# Tuning a minibinder against a Pedobacter IraD/Gp25-like domain-containing protein

Target sequence, which may be one domain of the protein: MKLGENEAAKNLIGIITFNVTATQTVDGGVIPWVNTAKANEEILNLIDADEIVISEHEITVVIDYPLTSPTSFQLFSAIGFSRKLLLIEIREQFLSLAKAETLDVLAIDLVALDVYRTNSDKIEITLDIDV

Starting binder, 77 residues: LSPEKRAERDARRQSKIDRVFASMANVRAEYLAKLAAGDEDKDDVFEDFAERMAQLVDILGEKARTYAAFRKLPGDQ

Computed backbone of the complex, before any changes:
Amino acid sequence: MKLGENEAAKNLIGIITFNVTATQTVDGGVIPWVNTAKANEEILNLIDADEIVISEHEITVVIDYPLTSPTSFQLFSAIGFSRKLLLIEIREQFLSLAKAETLDVLAIDLVALDVYRTNSDKIEITLDIDV
Amino acid sequence: LSPEKRAERDARRQSKIDRVFASMANVRAEYLAKLAAGDEDKDDVFEDFAERMAQLVDILGEKARTYAAFRKLPGDQ
């Protein structure tokens, strides 16, 4: 596998954003990120939560920043992946890993997912994290 | 946000932008290779290239908008 060794070895093919209806007004009532530690209220207010954003049934998620022990894991779904499903599954794994490293998860926002197609025609997701 | 953490954030954002440009270069290289091979309809080859390039431009625009939104937070300069 040539992940991360040569940027020409995989192609960026998409971006998945997380827009949340604010319970208090911020720049027109929409917040274009989700906090990794907030309760499920953000999921209930997630815009286009049920939209299938990845049609493939198996994907690999790679998390490097801000972990000192980078990791990857696979997700499976017979119907593809909705924005909500991705958020739930990725947050669960990230929080577990971040707590194991004693990271301050309250300071960490998930901005987007970058979607790549590898040279072996697989889907790989990376996180765009802001602290 | 401390100056050191701001520099780290800026470097990560630049790396993400650089990956968009690397992907654009790959799309262009694939297009030129398909033209040289001549195995496909030239109009279809161009249409695929144009669609993939437009998608990458849209991705760049989304990143620019998202990064600008974070600049409105207190302490981000």

The site is a stretch of target strands and neighbouring loops. It combines nonpolar residues (L12, I15, V111), acidic residues (D109, D114, D128, D130) and the loop aromatics W33 and Y65. The binder lays two helices across it.

All structures and outcomes here are computed predictions, and none is a binding measurement. Each design is built from and compared with the working design, the best so far. Residues belong to the binder unless marked as the target's.

## 1. R12H

Problem: R12, in helix 1, rests against target Y65 and hydrogen-bonds to it. How does histidine compare?

Solution: Predicted affinity is higher, and R12H enters the working design. H12 still touches target Y65 but hydrogen-bonds to the backbone of target I129, while L1 and R9 gain contact with target V131. The shorter side chain may seat this end of the helix more snugly.

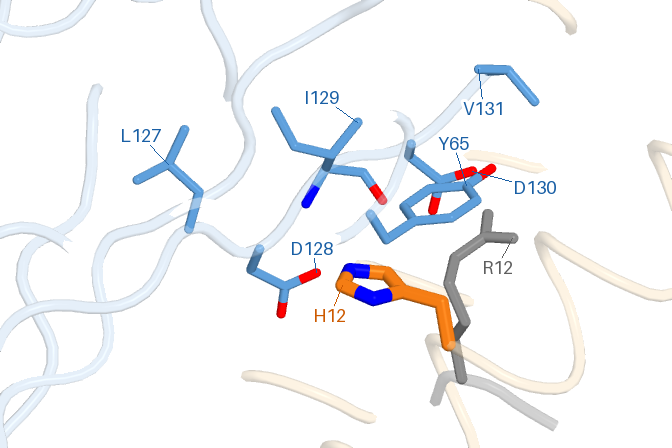
R12H, with the old side chain gray, the new one orange, and target residues including Y65 and I129 blue. Each close-up shows one of several predicted models, with close polar atoms joined by dashes; only those that persist from model to model count as bonds in the text.

## 2. E8W

Problem: E8, in helix 1, only grazes target Y65. What does a large aromatic side chain do here?

Solution: It is predicted to weaken binding, so E8 stays. W8 lies against target Y65, P66 and V131 and makes a backbone hydrogen bond to that tyrosine. These added contacts do not explain the decline.

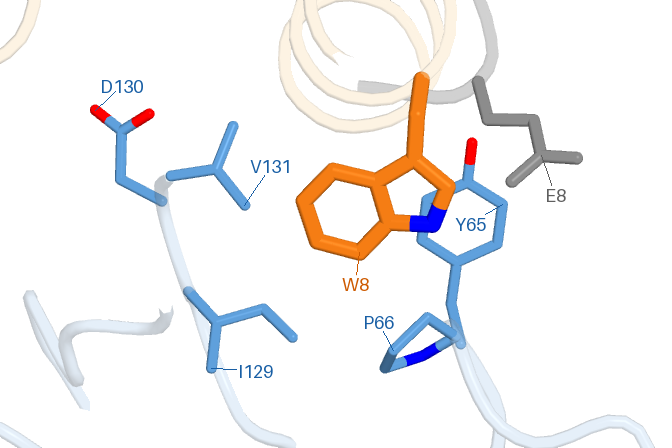
E8W beside target Y65, P66 and V131.

## 3. S23F

Problem: S23, in helix 1, touches target L12 and hydrogen-bonds to its backbone. What follows from exchanging its hydroxyl for a ring?

Solution: Predicted binding is about the same, and S23 is retained. F23 contacts target L3, N11, L12 and Y116, but the backbone bond disappears, as does the bond from N26 to target N11. New packing may roughly offset the lost hydrogen bonds.

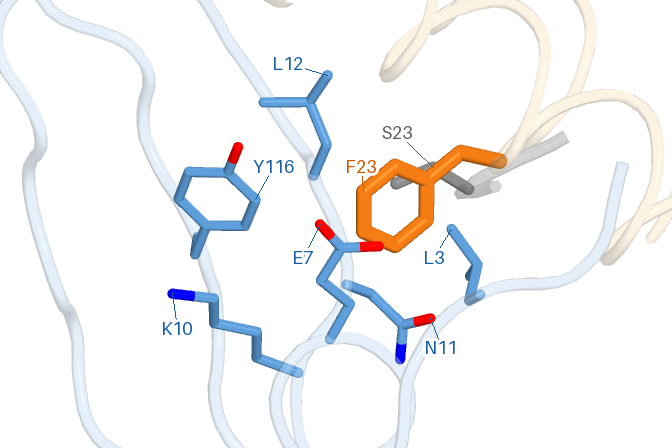
S23F with target L3, N11, L12 and Y116.

## 4. K63L

Problem: K63, in helix 2, forms salt bridges with target D114 and D128. How does leucine fare?

Solution: Predicted affinity is much lower, and the mutation is dropped. L63 touches target I15 but cannot pair with either aspartate. The likely cost is leaving neighbouring negative charges at the interface without this positive partner.

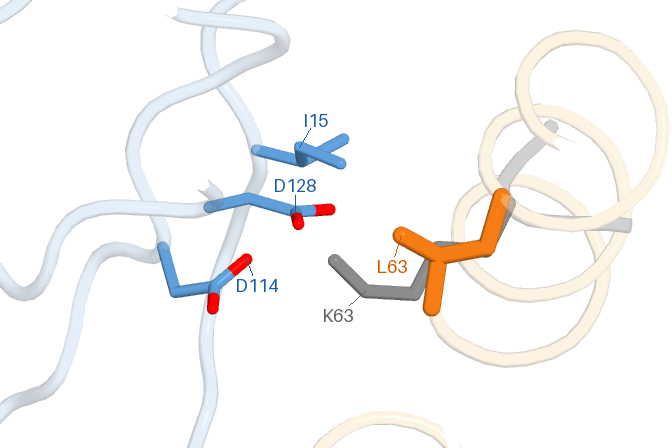
K63L with target I15, D114 and D128.

## 5. P74K

Problem: P74, late in helix 2, has no consistent contact with the target. What is the effect of lysine?

Solution: The predicted effect is positive, and P74K joins R12H in the working design. K74 lies against target W33 and forms a salt bridge with target D109. Lysine plausibly suits this spot because its hydrocarbon stem can cover the ring while its charged tip reaches the acid. Removing proline may also help the helix.

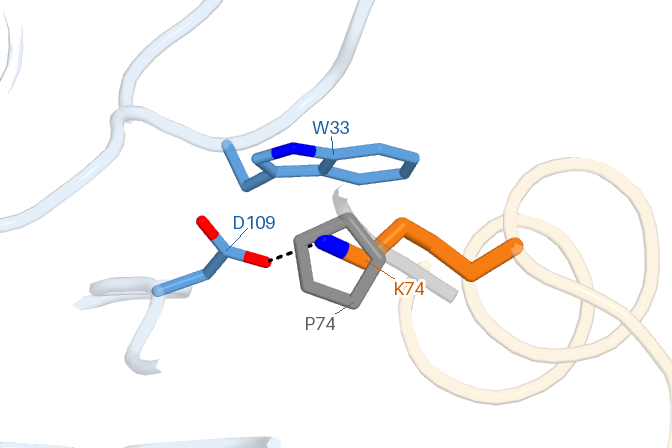
P74K near target W33 and D109, with the old binder laid onto the new pose.

## 6. T66N

Problem: T66, in helix 2, sits against target V111. Does asparagine change anything?

Solution: Predicted binding is essentially unchanged, so T66 remains. N66 keeps the contact with target V111, although Y67 loses its hydrogen bond to target D128. Either small polar side chain seems adequate here.

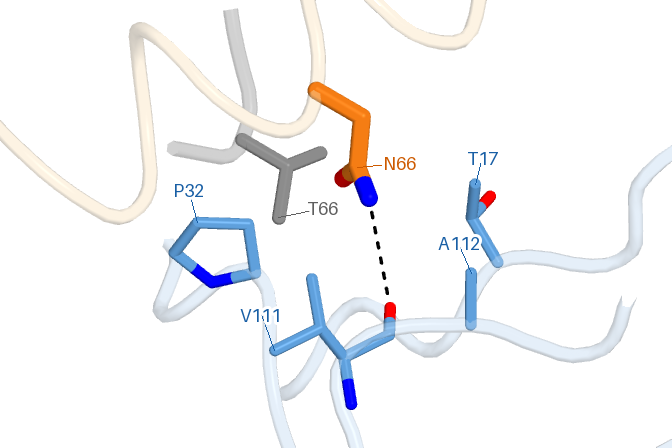
T66N near target T17, P32 and V111.

## 7. R9H/H12W

Problem: In helix 1, R9 touches target V131 and pairs with target D130. H12 contacts target Y65 and I129, bonding to the latter's backbone. What happens when both change?

Solution: This design is expected to be a much weaker binder and is set aside. H9 hydrogen-bonds to target D130, while W12 bonds to target D64 and touches target Y65, D128 and I129. Losing the salt bridge, losing the backbone bond or adding bulk could each matter, and the pair does not separate them.

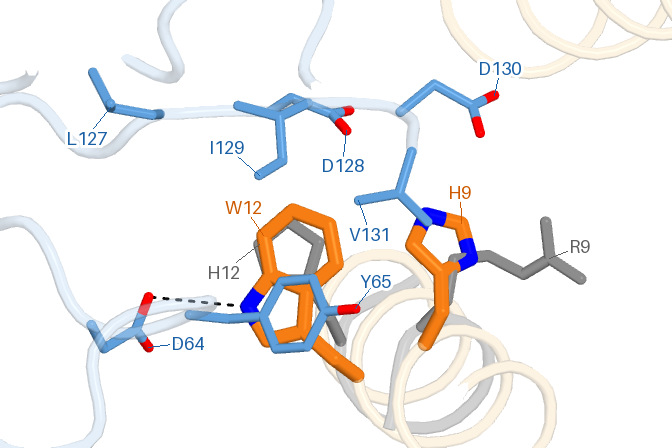
R9H/H12W with target D64, Y65, I129 and D130.

## 8. K63L/L73F

Problem: K63 bridges target D114 and D128, and L73, farther along helix 2, touches target W33. How does this more hydrophobic combination perform?

Solution: Predicted binding is greatly reduced, and neither mutation is kept. F73 reaches target P32 as well as W33, but L63 gives up the salt bridges and hardly meets the target. Design 4 suggests that K63L is enough to explain the loss, leaving the effect of L73F unknown.

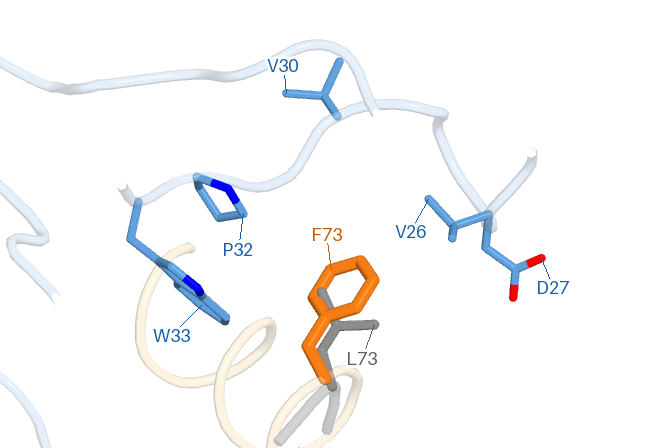
L73F beside target V30, P32 and W33.

## 9. R13Y

Problem: R13, in helix 1, makes a salt bridge with target D130. What does tyrosine do in its place?

Solution: The predicted effect is strongly negative, so R13 stays. The variant cannot be placed reliably on the target, and its contacts are therefore unknown. Loss of the charge pair is a plausible cause.

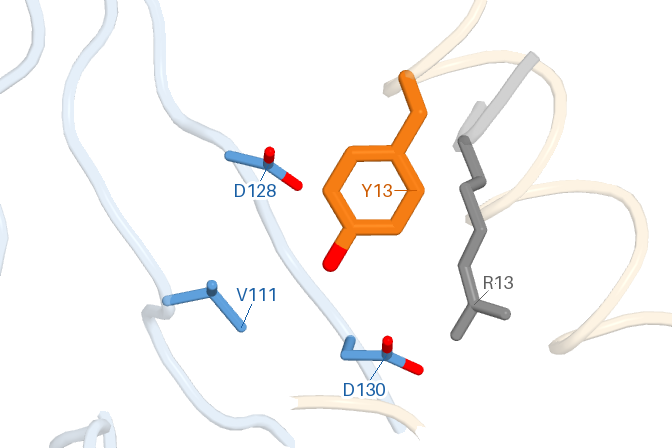
R13Y near target V111, D128 and D130, with the variant laid onto the earlier design's pose.

## 10. K16M/K63S

Problem: K16, in helix 1, pairs with target D114, touches target D128, and hydrogen-bonds to target T126 and the target L127 backbone. K63 pairs with both of those aspartates. What do neutral replacements do?

Solution: They are predicted to weaken binding sharply, and both lysines are retained. M16 merely rests on target D128, and S63 just brushes target I15. Removing positive charge from the acidic patch is the likely cause, though each mutation's share is unclear.

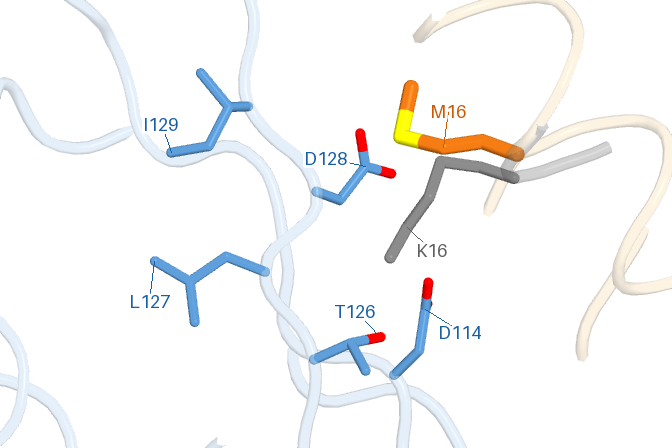
K16M with target D114, T126, L127 and D128.

## 11. K16R/R52Q

Problem: K16 bonds to target D114, T126 and L127, while R52, in helix 2, only skims target N11. How do arginine and glutamine compare?

Solution: Predicted affinity hardly moves, and the working design stands. R16 forms salt bridges with target D128 and D130, R9 loses its bridge to the latter, and Q52 makes no lasting contact. Position 16 may tolerate the exchange because its positive charge still finds acidic partners.

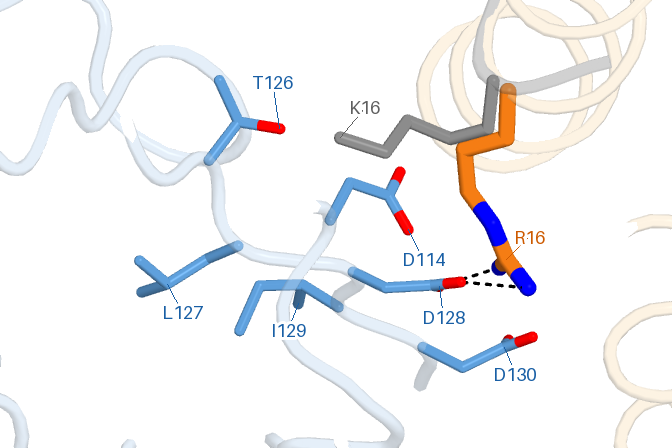
K16R with target D114, D128 and D130.

## 12. R19N/F70I

Problem: R19, in helix 1, pairs with target E7 and touches target Y116 and the positively charged target K10. F70, in helix 2, contacts target W33, D109, D130 and V131. What comes of making both smaller?

Solution: Predicted affinity is much higher, and both mutations are carried forward. N19 hydrogen-bonds to target Y116, I70 fits against target W33 and V111, and K74 gains a salt bridge with target D130. Asparagine may relieve repulsion from target K10, and isoleucine may fit the nonpolar patch better. Neither is tested alone, so the credit belongs to the pair.

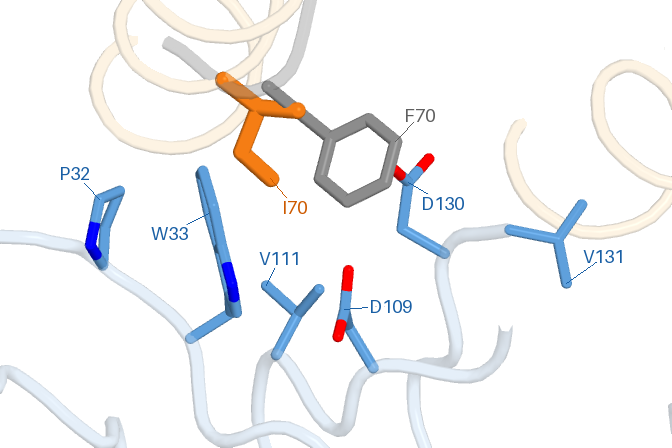
F70I with target W33, D109, V111 and D130.

## 13. D39E

Problem: D39 lies in a binder loop and makes no sustained target contact. Does a longer acidic side chain matter?

Solution: The predicted effect is about neutral, and D39 is kept. E39 also has no regular partner on the target, which probably explains why this conservative change does so little.

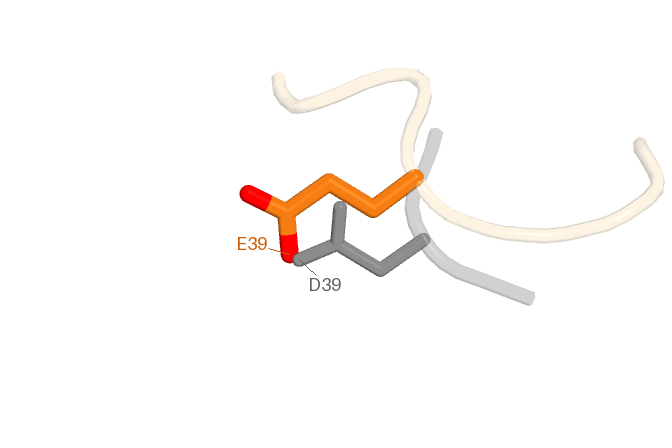
D39E, with no target residue close enough to be drawn.

## 14. L1F/K74Y

Problem: L1, at the binder's N terminus, touches target V131. K74 lies on target W33 and pairs with target D109 and D130. How do aromatic residues fare at these positions?

Solution: Predicted binding is markedly reduced, and the pair is discarded. F1 still touches target V131. Y74 stays on target W33 but offers only a hydrogen bond to target D109 in place of the salt bridges. The lost charge is the likelier cause, although L1F may contribute.

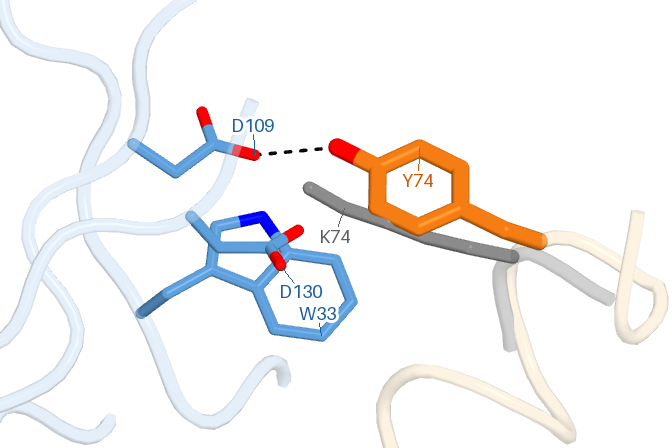
K74Y with target W33, D109 and D130.

## 15. N26A/K63F

Problem: N26, in helix 1, lightly contacts target A8, K10 and N11. K63 touches target I15 and bridges target D114 and D128. What do alanine and phenylalanine bring?

Solution: The design is expected to be a weaker binder and is not adopted. A26 grazes target N11. F63 keeps contact with target I15 but loses the salt bridges, and Y67 loses contact with target D128. A new bridge from K16 to that aspartate may partly compensate, but the mutations' separate effects are unresolved.

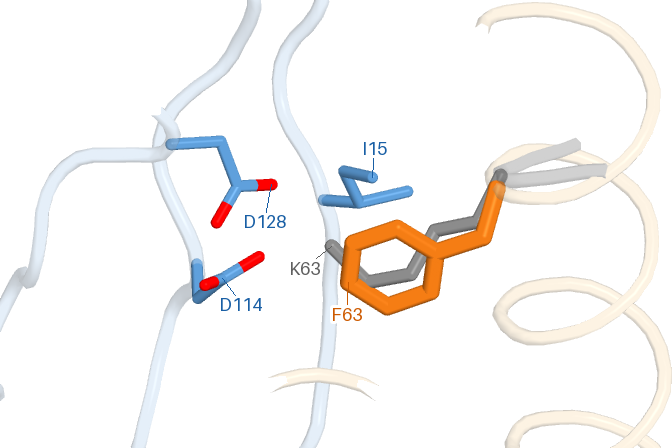
K63F with target I15, D114 and D128.

## 16. E62P

Problem: E62, within helix 2, leans on target T17. What is the effect of proline?

Solution: Predicted affinity is far lower, so E62 remains. P62 scarcely reaches target I15 and T17, and on the other helix S23 loses its bond to the target L12 backbone. Proline lacks the amide hydrogen needed for helical hydrogen bonding, so it may distort the helix and shift the wider interface.

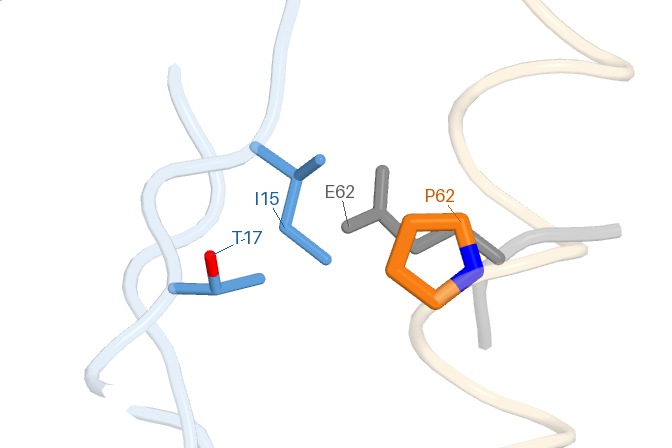
E62P beside target I15 and T17.

## 17. K74M

Problem: K74 covers target W33 and pairs with target D109 and D130. How does methionine, similar in shape but uncharged, compare?

Solution: The predicted effect is negative, and K74 is retained. M74 preserves the contact with target W33 but loses the salt bridges. With no other contacts changing, this suggests that lysine's charge contributes beyond its packing.

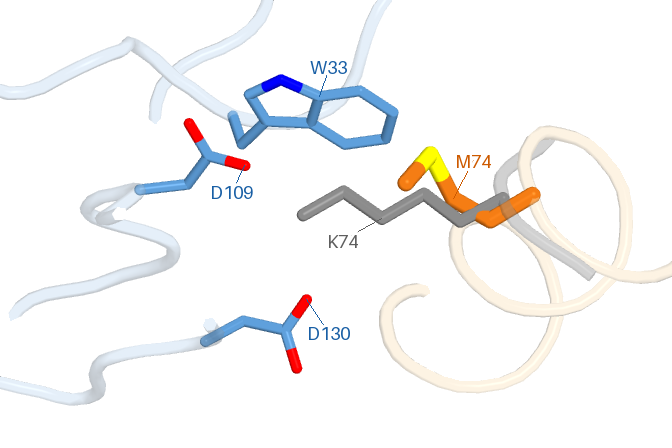
K74M with target W33, D109 and D130.

## 18. Q55F/K63R

Problem: Q55, in helix 2, touches target I13 and hydrogen-bonds to its backbone. K63 contacts target I15 and bridges target D114 and D128. What happens with phenylalanine and arginine?

Solution: Predicted binding is reduced, leaving the working design as it is. F55 touches target I13 without the hydrogen bond, and R63 keeps the salt bridges but leaves target I15. The missing bond, the different shape of arginine, or both could be responsible.

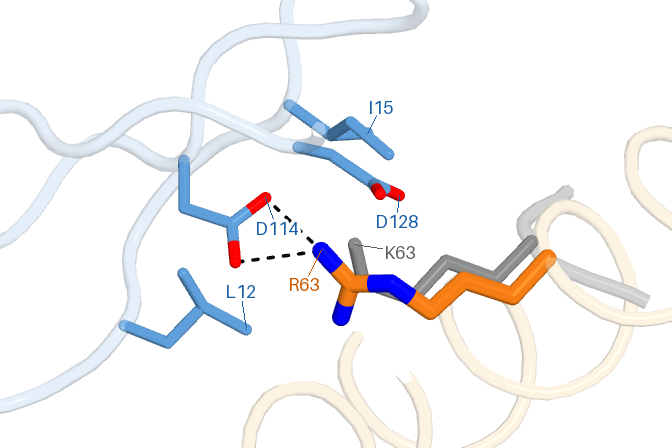
K63R with target I15, D114 and D128.

## The final design

The best overall is design 12, which carries R12H/R19N/F70I/P74K. Its predicted affinity is much higher than that of the starting binder, and its interface is modelled with confidence.

Final sequence: LSPEKRAERDAHRQSKIDNVFASMANVRAEYLAKLAAGDEDKDDVFEDFAERMAQLVDILGEKARTYAAIRKLKGDQ

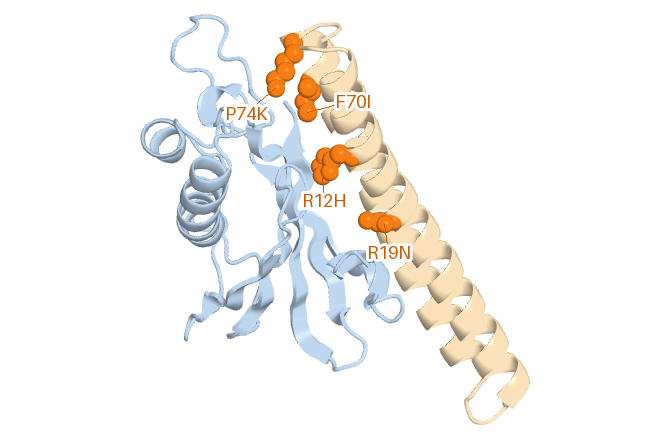
The whole final complex, with the target pale blue, the binder pale orange, and side chains that differ from the start as orange spheres.

## What this target wants from a binder

The predictions favor positive side chains facing the target's aspartates: R13 at target D130, K16 at target D114, K63 at target D114 and D128, and K74 at target D109 and D130. Arginine appears tolerated at position 16, whereas every design that replaces K63 has lower predicted affinity.

Around these charges, they favor modestly sized hydrogen-bonding residues. H12, S23 and Q55 reach the backbone of target I129, L12 and I13, respectively, although position 23 also accepts phenylalanine. Aliphatic side chains cover the nonpolar patches, with V20, L56 and I59 on target L12, and I70 and L73 on target W33. N19, bonded to target Y116, is favored in combination with I70.

The predictions argue against neutralizing R13, K63 or K74, placing proline at position 62 within the helix, and adding aromatic bulk merely to gain contacts.